Side-chain preferences of a minibinder against a YCII-related protein

A tyrosine on one of the target's helices lay against three binder side chains at once: a phenylalanine, a leucine and another tyrosine. It belonged to a YCII-related domain-containing protein from Actinomycetes, at a site formed by helices, strands and a loop. The starting design, a 72-residue minibinder, met this site mainly through its third and fourth helices. All structures and changes in binding described here were predicted by computation, and none was observed experimentally.

Target sequence, possibly a single domain of the protein: MSQYLILLYEDEGAYANAGQDVMNEVLQAHTTFGEKNASAVQGGNGLEPTGSATSIRSDGAGGFTVTDGPFAETKEALGGYYLVDAADLDEAIAIAKQVPARFGGVEVRPIMVFS

Starting binder sequence: SELEKAAKEIEDIIEKKIPDDKESREIVKKLRKQEQGMAFSFLLSYIKDDPEAIEQFANGLYDLLLEAIKKQ

Structure prediction before any mutation:
């Protein structure tokens, strides 16, 4: 078994304009995903919108630039993640295809394992 | 925080709907699981400033919790 991070990228503007029916559908879809994949899913968290982010960059001289907002401006912004166990990348992709990303998509990133 | 206040409002709405008995423990237990999940906090951030949206979200969540108990 290997571990994978499934990163959800969603259009924040689309969610801000979505109605309550859409919100309830998304909640139900994530609940169904979690039930179907309970043995594989080890954790996950939603993130606050990018307006809550703080970015920190080294200035190359022992100091830092600290700015409000996400590290990179993107149309679809990182909104949450799932941590999953899977036998291989093909299985991780199959799990990721079940993740509801109503106004965006998902990225599968293998987690480095050292032993 | 504003997210904590919104979460408490959702809890209050749901607790008004549940019976005062053993089923209330099951519903509350499932509610706590949802509050720890990825989707709850993600969606809550978009509705936290709208009382009508909070109420609609709480109603939908209650129906979801009730459905989950019926599947057991």
């Amino acid at each position: 078994m290997s571990q994978y991070l499934i990163l959800l990228y969603e259009d924040e503007g689309a969610y801000a304009n979505a109605g309550q029916d859409v919100m309830n559908e998304v909640l139900q879809a994530h609940t169904t995903f979690g039930e179907k994949n309970a043995s594989a899913v080890q954790g996950g968290n939603g993130l606050e919108p990018t307006g809550s982010a703080t970015s920190i960059r080294s200035d190359g001289a022992g100091g830092f630039t600290v700015t409000d907002g996400p590290f990179a401006e993107t149309k679809e912004a990182l909104g949450g993640y799932y941590l999953v166990d899977a036998a291989d990348l093909d299985e991780a992709i199959a799990i990721a295809k079940q993740v509801p990303a109503r106004f965006g998509g998902v990225e599968v990133r293998p987690i480095m394992v050292f032993s | 925080s504003e997210l904590e206040k919104a979460a408490k409002e959702i809890e209050d709405i749901i607790e008004k709907k549940i019976p005062d008995d053993k089923e209330s423990r099951e519903i509350v237990k499932k509610l706590r699981k949802q509050e720890q999940g990825m989707a709850f906090s993600f969606l809550l951030s978009y509705i936290k400033d709208d009382p009508e949206a909070i109420e609609q979200f709480a109603n939908g969540l209650y129906d979801l919790l009730l459905e989950a108990i019926k599947k057991q």

Each candidate carried one swap made on the incumbent, the best design up to that point, and was compared with it. The first was S41N, in the binder's third helix, where Ser41 only grazed target Gly46. The swap was predicted to improve binding and was kept. Asn41 formed a hydrogen bond to target Asn45, probably because the longer amide could reach it, although binder Met38 lost its contacts with target Gly44 and Gly46 in this model.

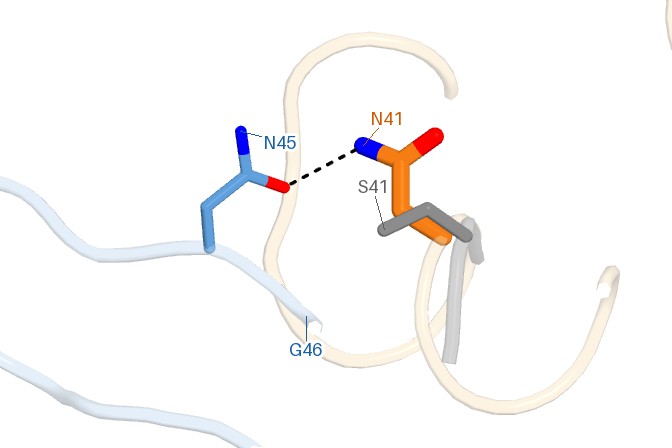
S41N beside target Asn45 and Gly46, with the old side chain in gray, the new one in orange and target residues in blue. Dashes in these pictures mark polar contacts in a single prediction; the discussion ignores those that don't recur across predictions.

F42M replaced the neighboring ring, which rested against target Glu10, Tyr15 and Gly79. This candidate was inferior by the score and was set aside. Methionine retained Gly79 and reached target Leu8 but gave up Glu10 and Tyr15, suggesting that a flexible chain could not cover the same surface as a flat ring.

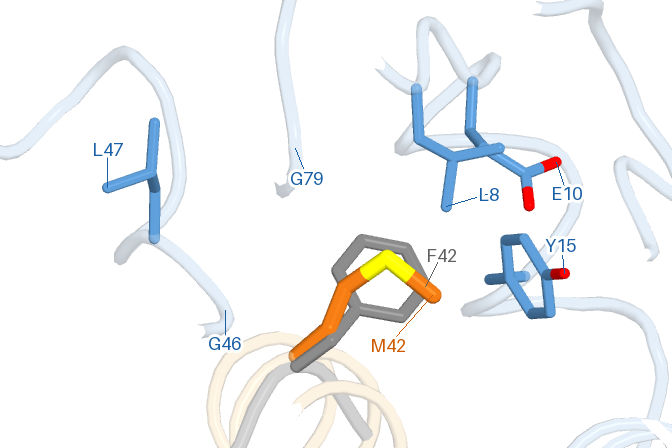
F42M among target Leu8, Glu10, Tyr15 and Gly79.

M38P altered a third-helix methionine that lay among target Leu8, His30, Asn45, Gly80 and Tyr82. The swap was computed to be highly unfavorable, and Met38 stayed. The binder could not be placed reliably on the target. Proline presumably lacked the reach to cover this largely strand-built surface, and it may also have strained the helix.

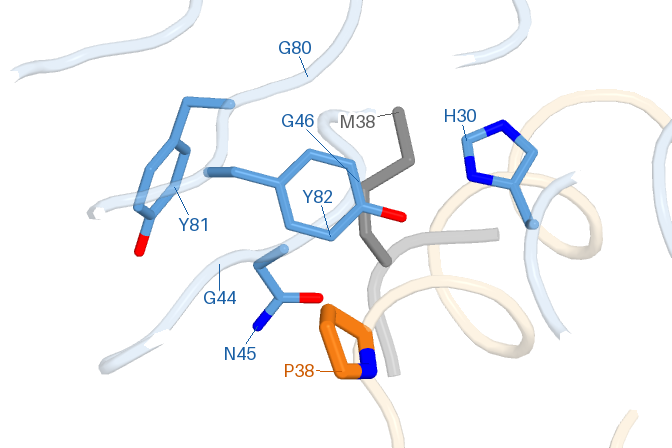
M38P with target His30, Asn45, Gly80 and Tyr82.

Binder Leu43, which contacted target Tyr15, Met23, Val26 and Leu27, was the site of L43R. Binding was predicted to be severely impaired, so the leucine remained. No dependable model of the complex emerged, but burying a charge among these largely nonpolar side chains would be expected to carry a heavy cost.

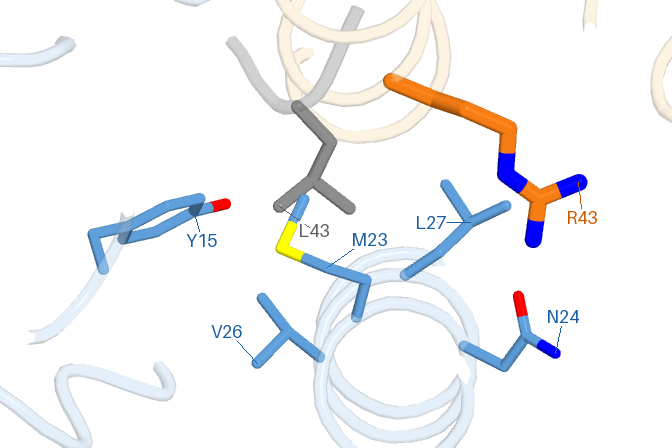
L43R facing target Tyr15, Met23, Val26 and Leu27.

In the fourth helix, G60N added a side chain where Gly60 had only brushed target Asn24. The candidate was superior by the score and became the incumbent. Asn60 settled against Asn24, apparently filling a gap with a suitably polar group, while binder Tyr46 lost touch with target Pro49.

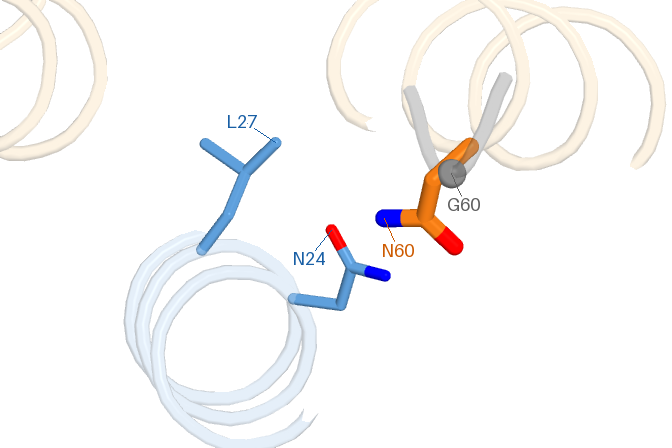
G60N near target Asn24 and Leu27.

M38P was then tried on this new incumbent, in which Met38 had its earlier partners and once more made a backbone hydrogen bond with target Gly46. It was far inferior by the score and was discarded. Proline touched target Gly44, Asn45, Gly80 and Tyr82, but Leu8, His30 and the backbone bond were lost. These losses fitted a short residue with no amide hydrogen to donate, and a new salt bridge from binder Lys30 to target Glu35 evidently did not offset them.

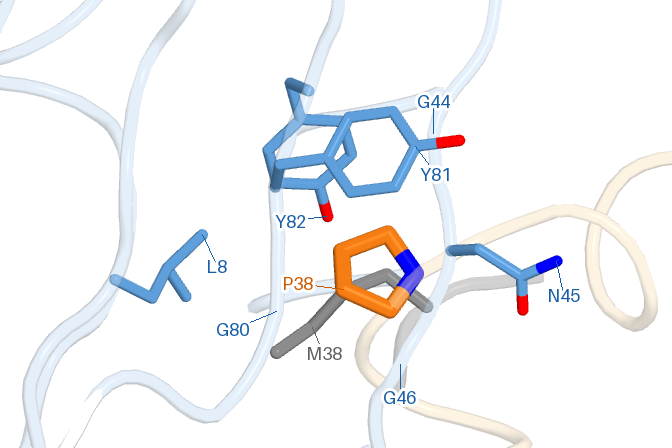
M38P with target Leu8, Gly44, Asn45, Gly46, Gly80 and Tyr82.

Q56R exchanged a fourth-helix glutamine that leaned on target Gln20. The swap was predicted to impair binding greatly and was dropped. Arginine still lay against Gln20, so the contacts did not explain the result.

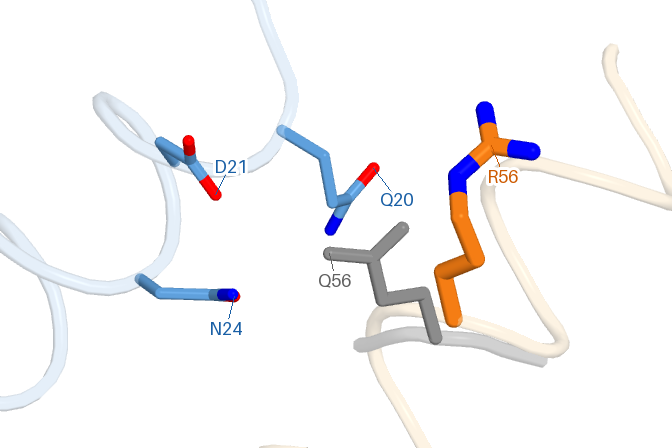
Q56R near target Gln20, Asp21 and Asn24.

With F42L, leucine took the place of the ring that spanned target Glu10, Tyr15 and Gly79. This was computed to be strongly unfavorable, and Phe42 was retained. Leucine made only glancing contact with these residues and their neighbors, which implied that hydrophobicity without the ring's size and shape was insufficient.

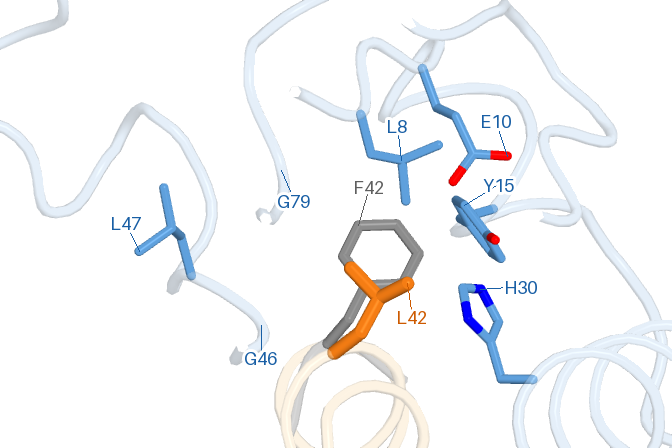
F42L surrounded by target Leu8, Glu10, Tyr15, His30 and Gly79.

N41S restored the original serine where Asn41 was hydrogen-bonded to target Asn45 and in contact with Gly46. By the score the reversion was much inferior, and Asn41 stayed. Serine bonded to the backbone of Gly46 instead, and binder Ala39, Leu43 and Tyr46 each lost some contact with the target's helices. The link to Asn45 may therefore have helped to seat the whole third helix.

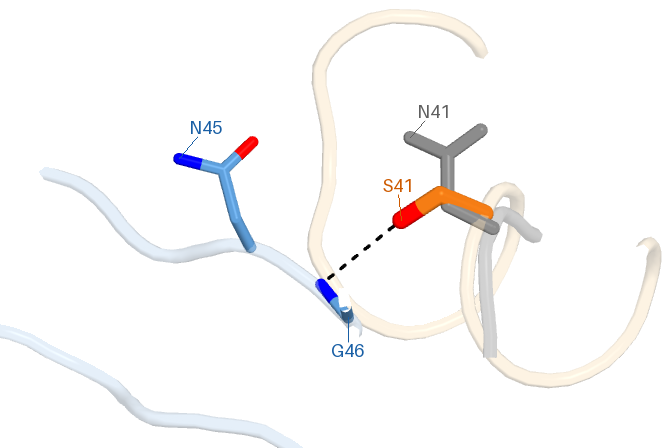
N41S beside target Asn45 and Gly46.

F42R put arginine where the phenylalanine met target Glu10, Tyr15 and Gly79. A large impairment of binding was predicted, and the incumbent stood. Arginine nevertheless formed a salt bridge with Glu10, kept both other partners and hydrogen-bonded to the Gly79 backbone. The contacts alone did not account for the loss; stripping water from the charged group may have cost more than these bonds returned.

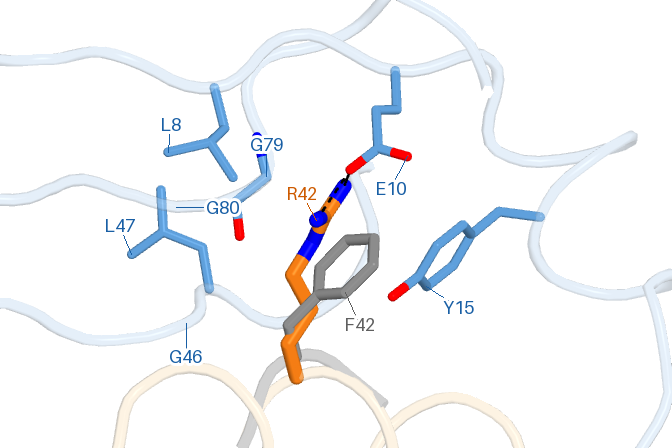
F42R among target Glu10, Tyr15 and Gly79.

Farther along the third helix, Y46V replaced a tyrosine lying across target Glu12, Tyr15, Ala16 and Met23. The candidate was far inferior by the score and was not retained. Its position on the target was uncertain, though valine was plausibly too short to span this patch.

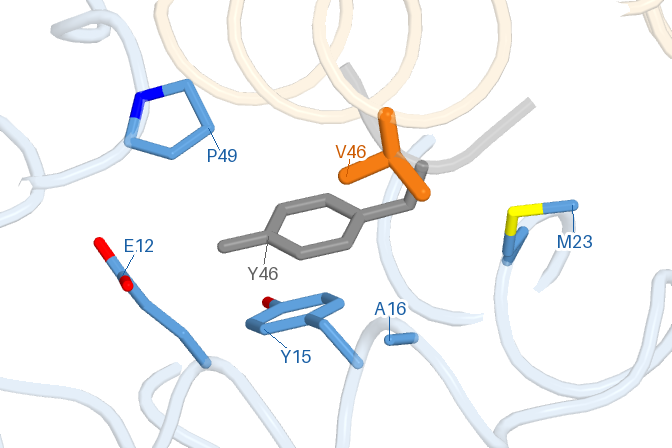
Y46V with target Glu12, Tyr15, Ala16 and Met23.

L64I shifted the branch point of a fourth-helix side chain that touched target Leu27 and Gln28. The swap was computed to be favorable and joined S41N and G60N in the incumbent. Ile64 held both partners and added target Thr31, so branching nearer the backbone seemed to suit this face of the target helix. Elsewhere, binder Tyr46 parted from target Met23.

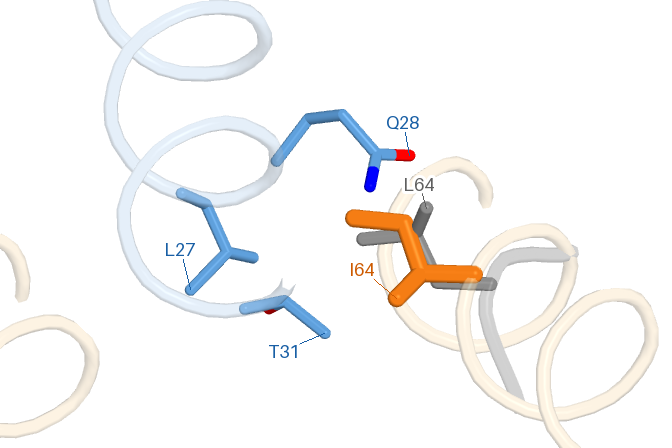
L64I against target Leu27, Gln28 and Thr31.

Q56K introduced lysine where binder Gln56 adjoined target Gln20. It was predicted to impair binding and was set aside. Lysine preserved that contact, leaving no clear structural cause, although together with Q56R it suggested that long, positively charged side chains were poorly suited here.

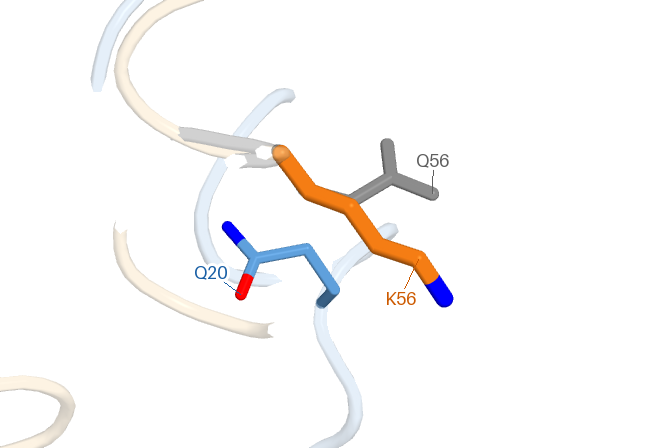
Q56K beside target Gln20.

In the incumbent, binder Tyr46 now rested on target Tyr15 and Ala16, and Y46N exchanged its ring for a small amide. The change was computed to be very unfavorable and was rejected. No trustworthy arrangement of the complex was obtained; polarity alone apparently could not stand in for the ring.

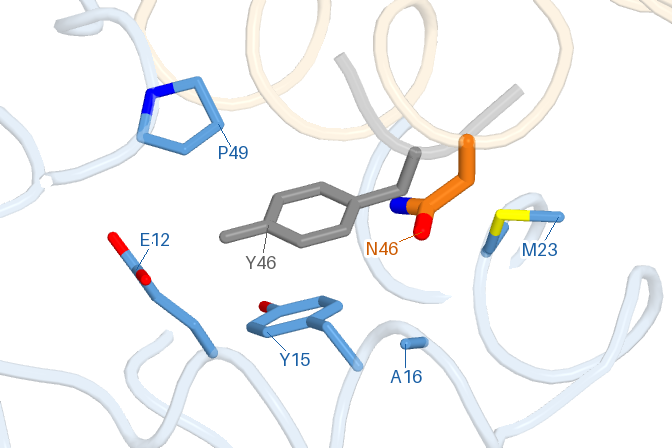
Y46N near target Tyr15, Ala16 and Met23.

Y46G removed the same side chain from target Tyr15 and Ala16 altogether. This swap was predicted to impair binding sharply, and the tyrosine stayed. The binding geometry was again unresolved. Glycine offers no side chain for packing and tends to loosen helices, and either effect could have contributed.

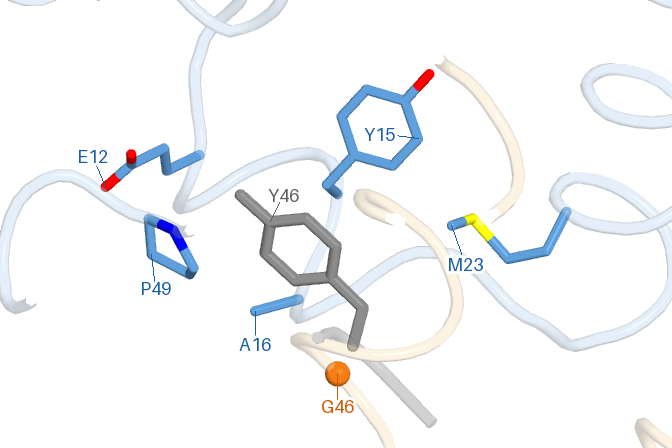
Y46G with target Glu12, Tyr15 and Ala16.

Y46M presented target Tyr15 and Ala16 with a flexible, nonpolar chain in place of the ring. The score placed this candidate as far inferior, leaving the incumbent unchanged, and its contacts could not be assigned with confidence. Taken with valine, asparagine and glycine, the result pointed to a need for tyrosine's broad, rigid surface, although no other aromatic residue was tried.

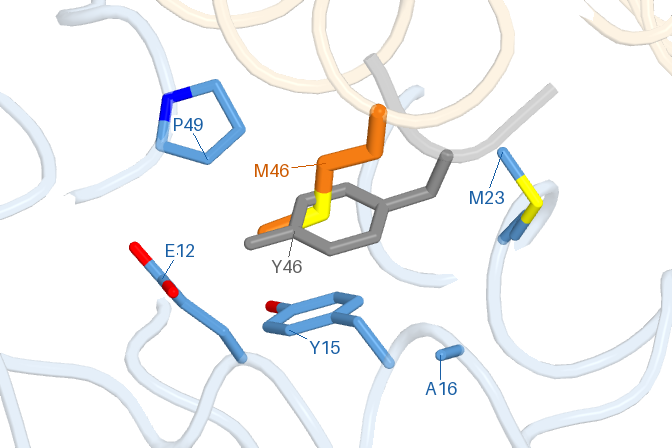
Y46M near target Tyr15, Ala16, Met23 and Pro49.

L61T changed a fourth-helix leucine that sat against target Leu27. It was computed to be markedly unfavorable and was not carried forward. Threonine scarcely reached Leu27. Being shorter, more polar and less suited to a helix, it probably weakened the hydrophobic cluster around that residue.

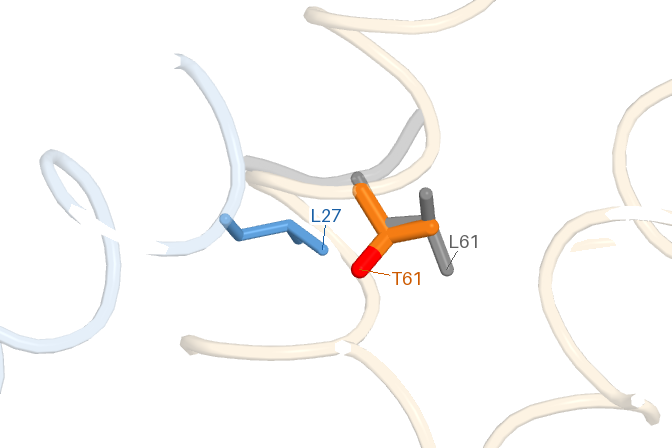
L61T beside target Leu27.

F42I placed a branched aliphatic residue where the binder's ring contacted target Glu10, Tyr15 and Gly79. Predicted binding was greatly impaired, and Phe42 remained. The model gave no reliable placement, but the outcome agreed with the methionine, leucine and arginine swaps in suggesting that this recess preferred an aromatic ring.

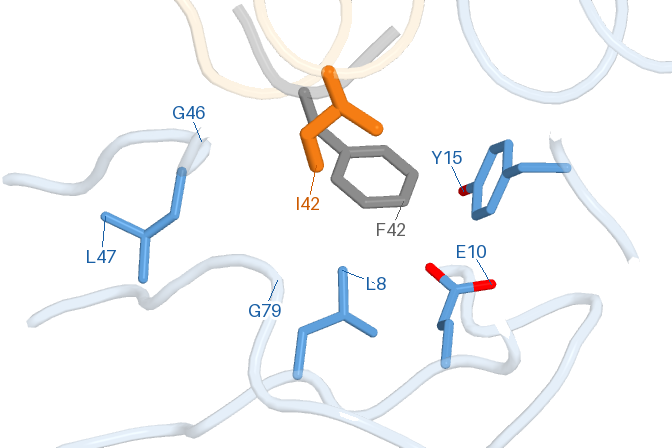
F42I among target Leu8, Glu10, Tyr15 and Gly79.

Q56S shortened the binder side chain that rested on target Gln20. The swap was predicted to improve binding and was adopted. Ser56 kept Gln20 and formed a hydrogen bond to target Asn24, while binder Asn60 gave up one to the same residue. Binder Ala53 now reached Gln20, and binder Tyr46 and Ile47 met target Met23. A small, neutral residue may have allowed a closer approach than glutamine, lysine or arginine did.

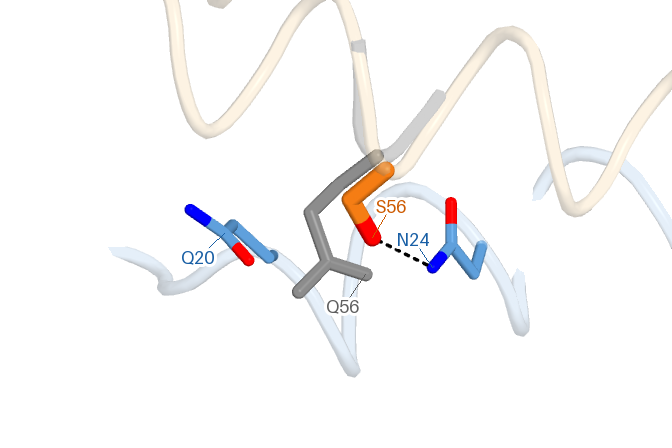
Q56S with target Gln20 and Asn24.

This last incumbent, carrying S41N, Q56S, G60N and L64I, was the best design overall. It was far superior to the starting design by the score, and its interface was modelled with confidence.

Final binder sequence: SELEKAAKEIEDIIEKKIPDDKESREIVKKLRKQEQGMAFNFLLSYIKDDPEAIESFANNLYDILLEAIKKQ

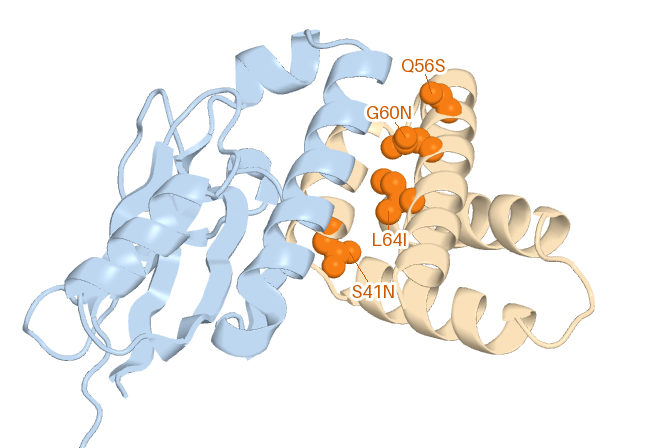
The final complex, with the target in pale blue, the binder in pale orange and the side chains that differ from the start as orange spheres.

The predictions favored a binder anchored by large, mostly nonpolar side chains on its third helix: Met38 against the target's strands and His30, Phe42 between target Glu10, Tyr15 and Gly79, Leu43 in the patch around target Val26, and Tyr46 against target Tyr15 and Met23. On the fourth helix they favored leucine at position 61 and isoleucine at 64, both against target Leu27. Around this core, neutral hydrogen-bonding residues were preferred, with asparagine at binder position 41 reaching target Asn45, and serine at 56 and asparagine at 60 engaging target Asn24.

In the binder, the predictions disfavored proline at 38, a return to serine at 41, threonine at 61 and every nonaromatic replacement tried at 42 and 46. They also disfavored positive charge at 42, 43 and 56, even where, as at 42, it formed a salt bridge with the target.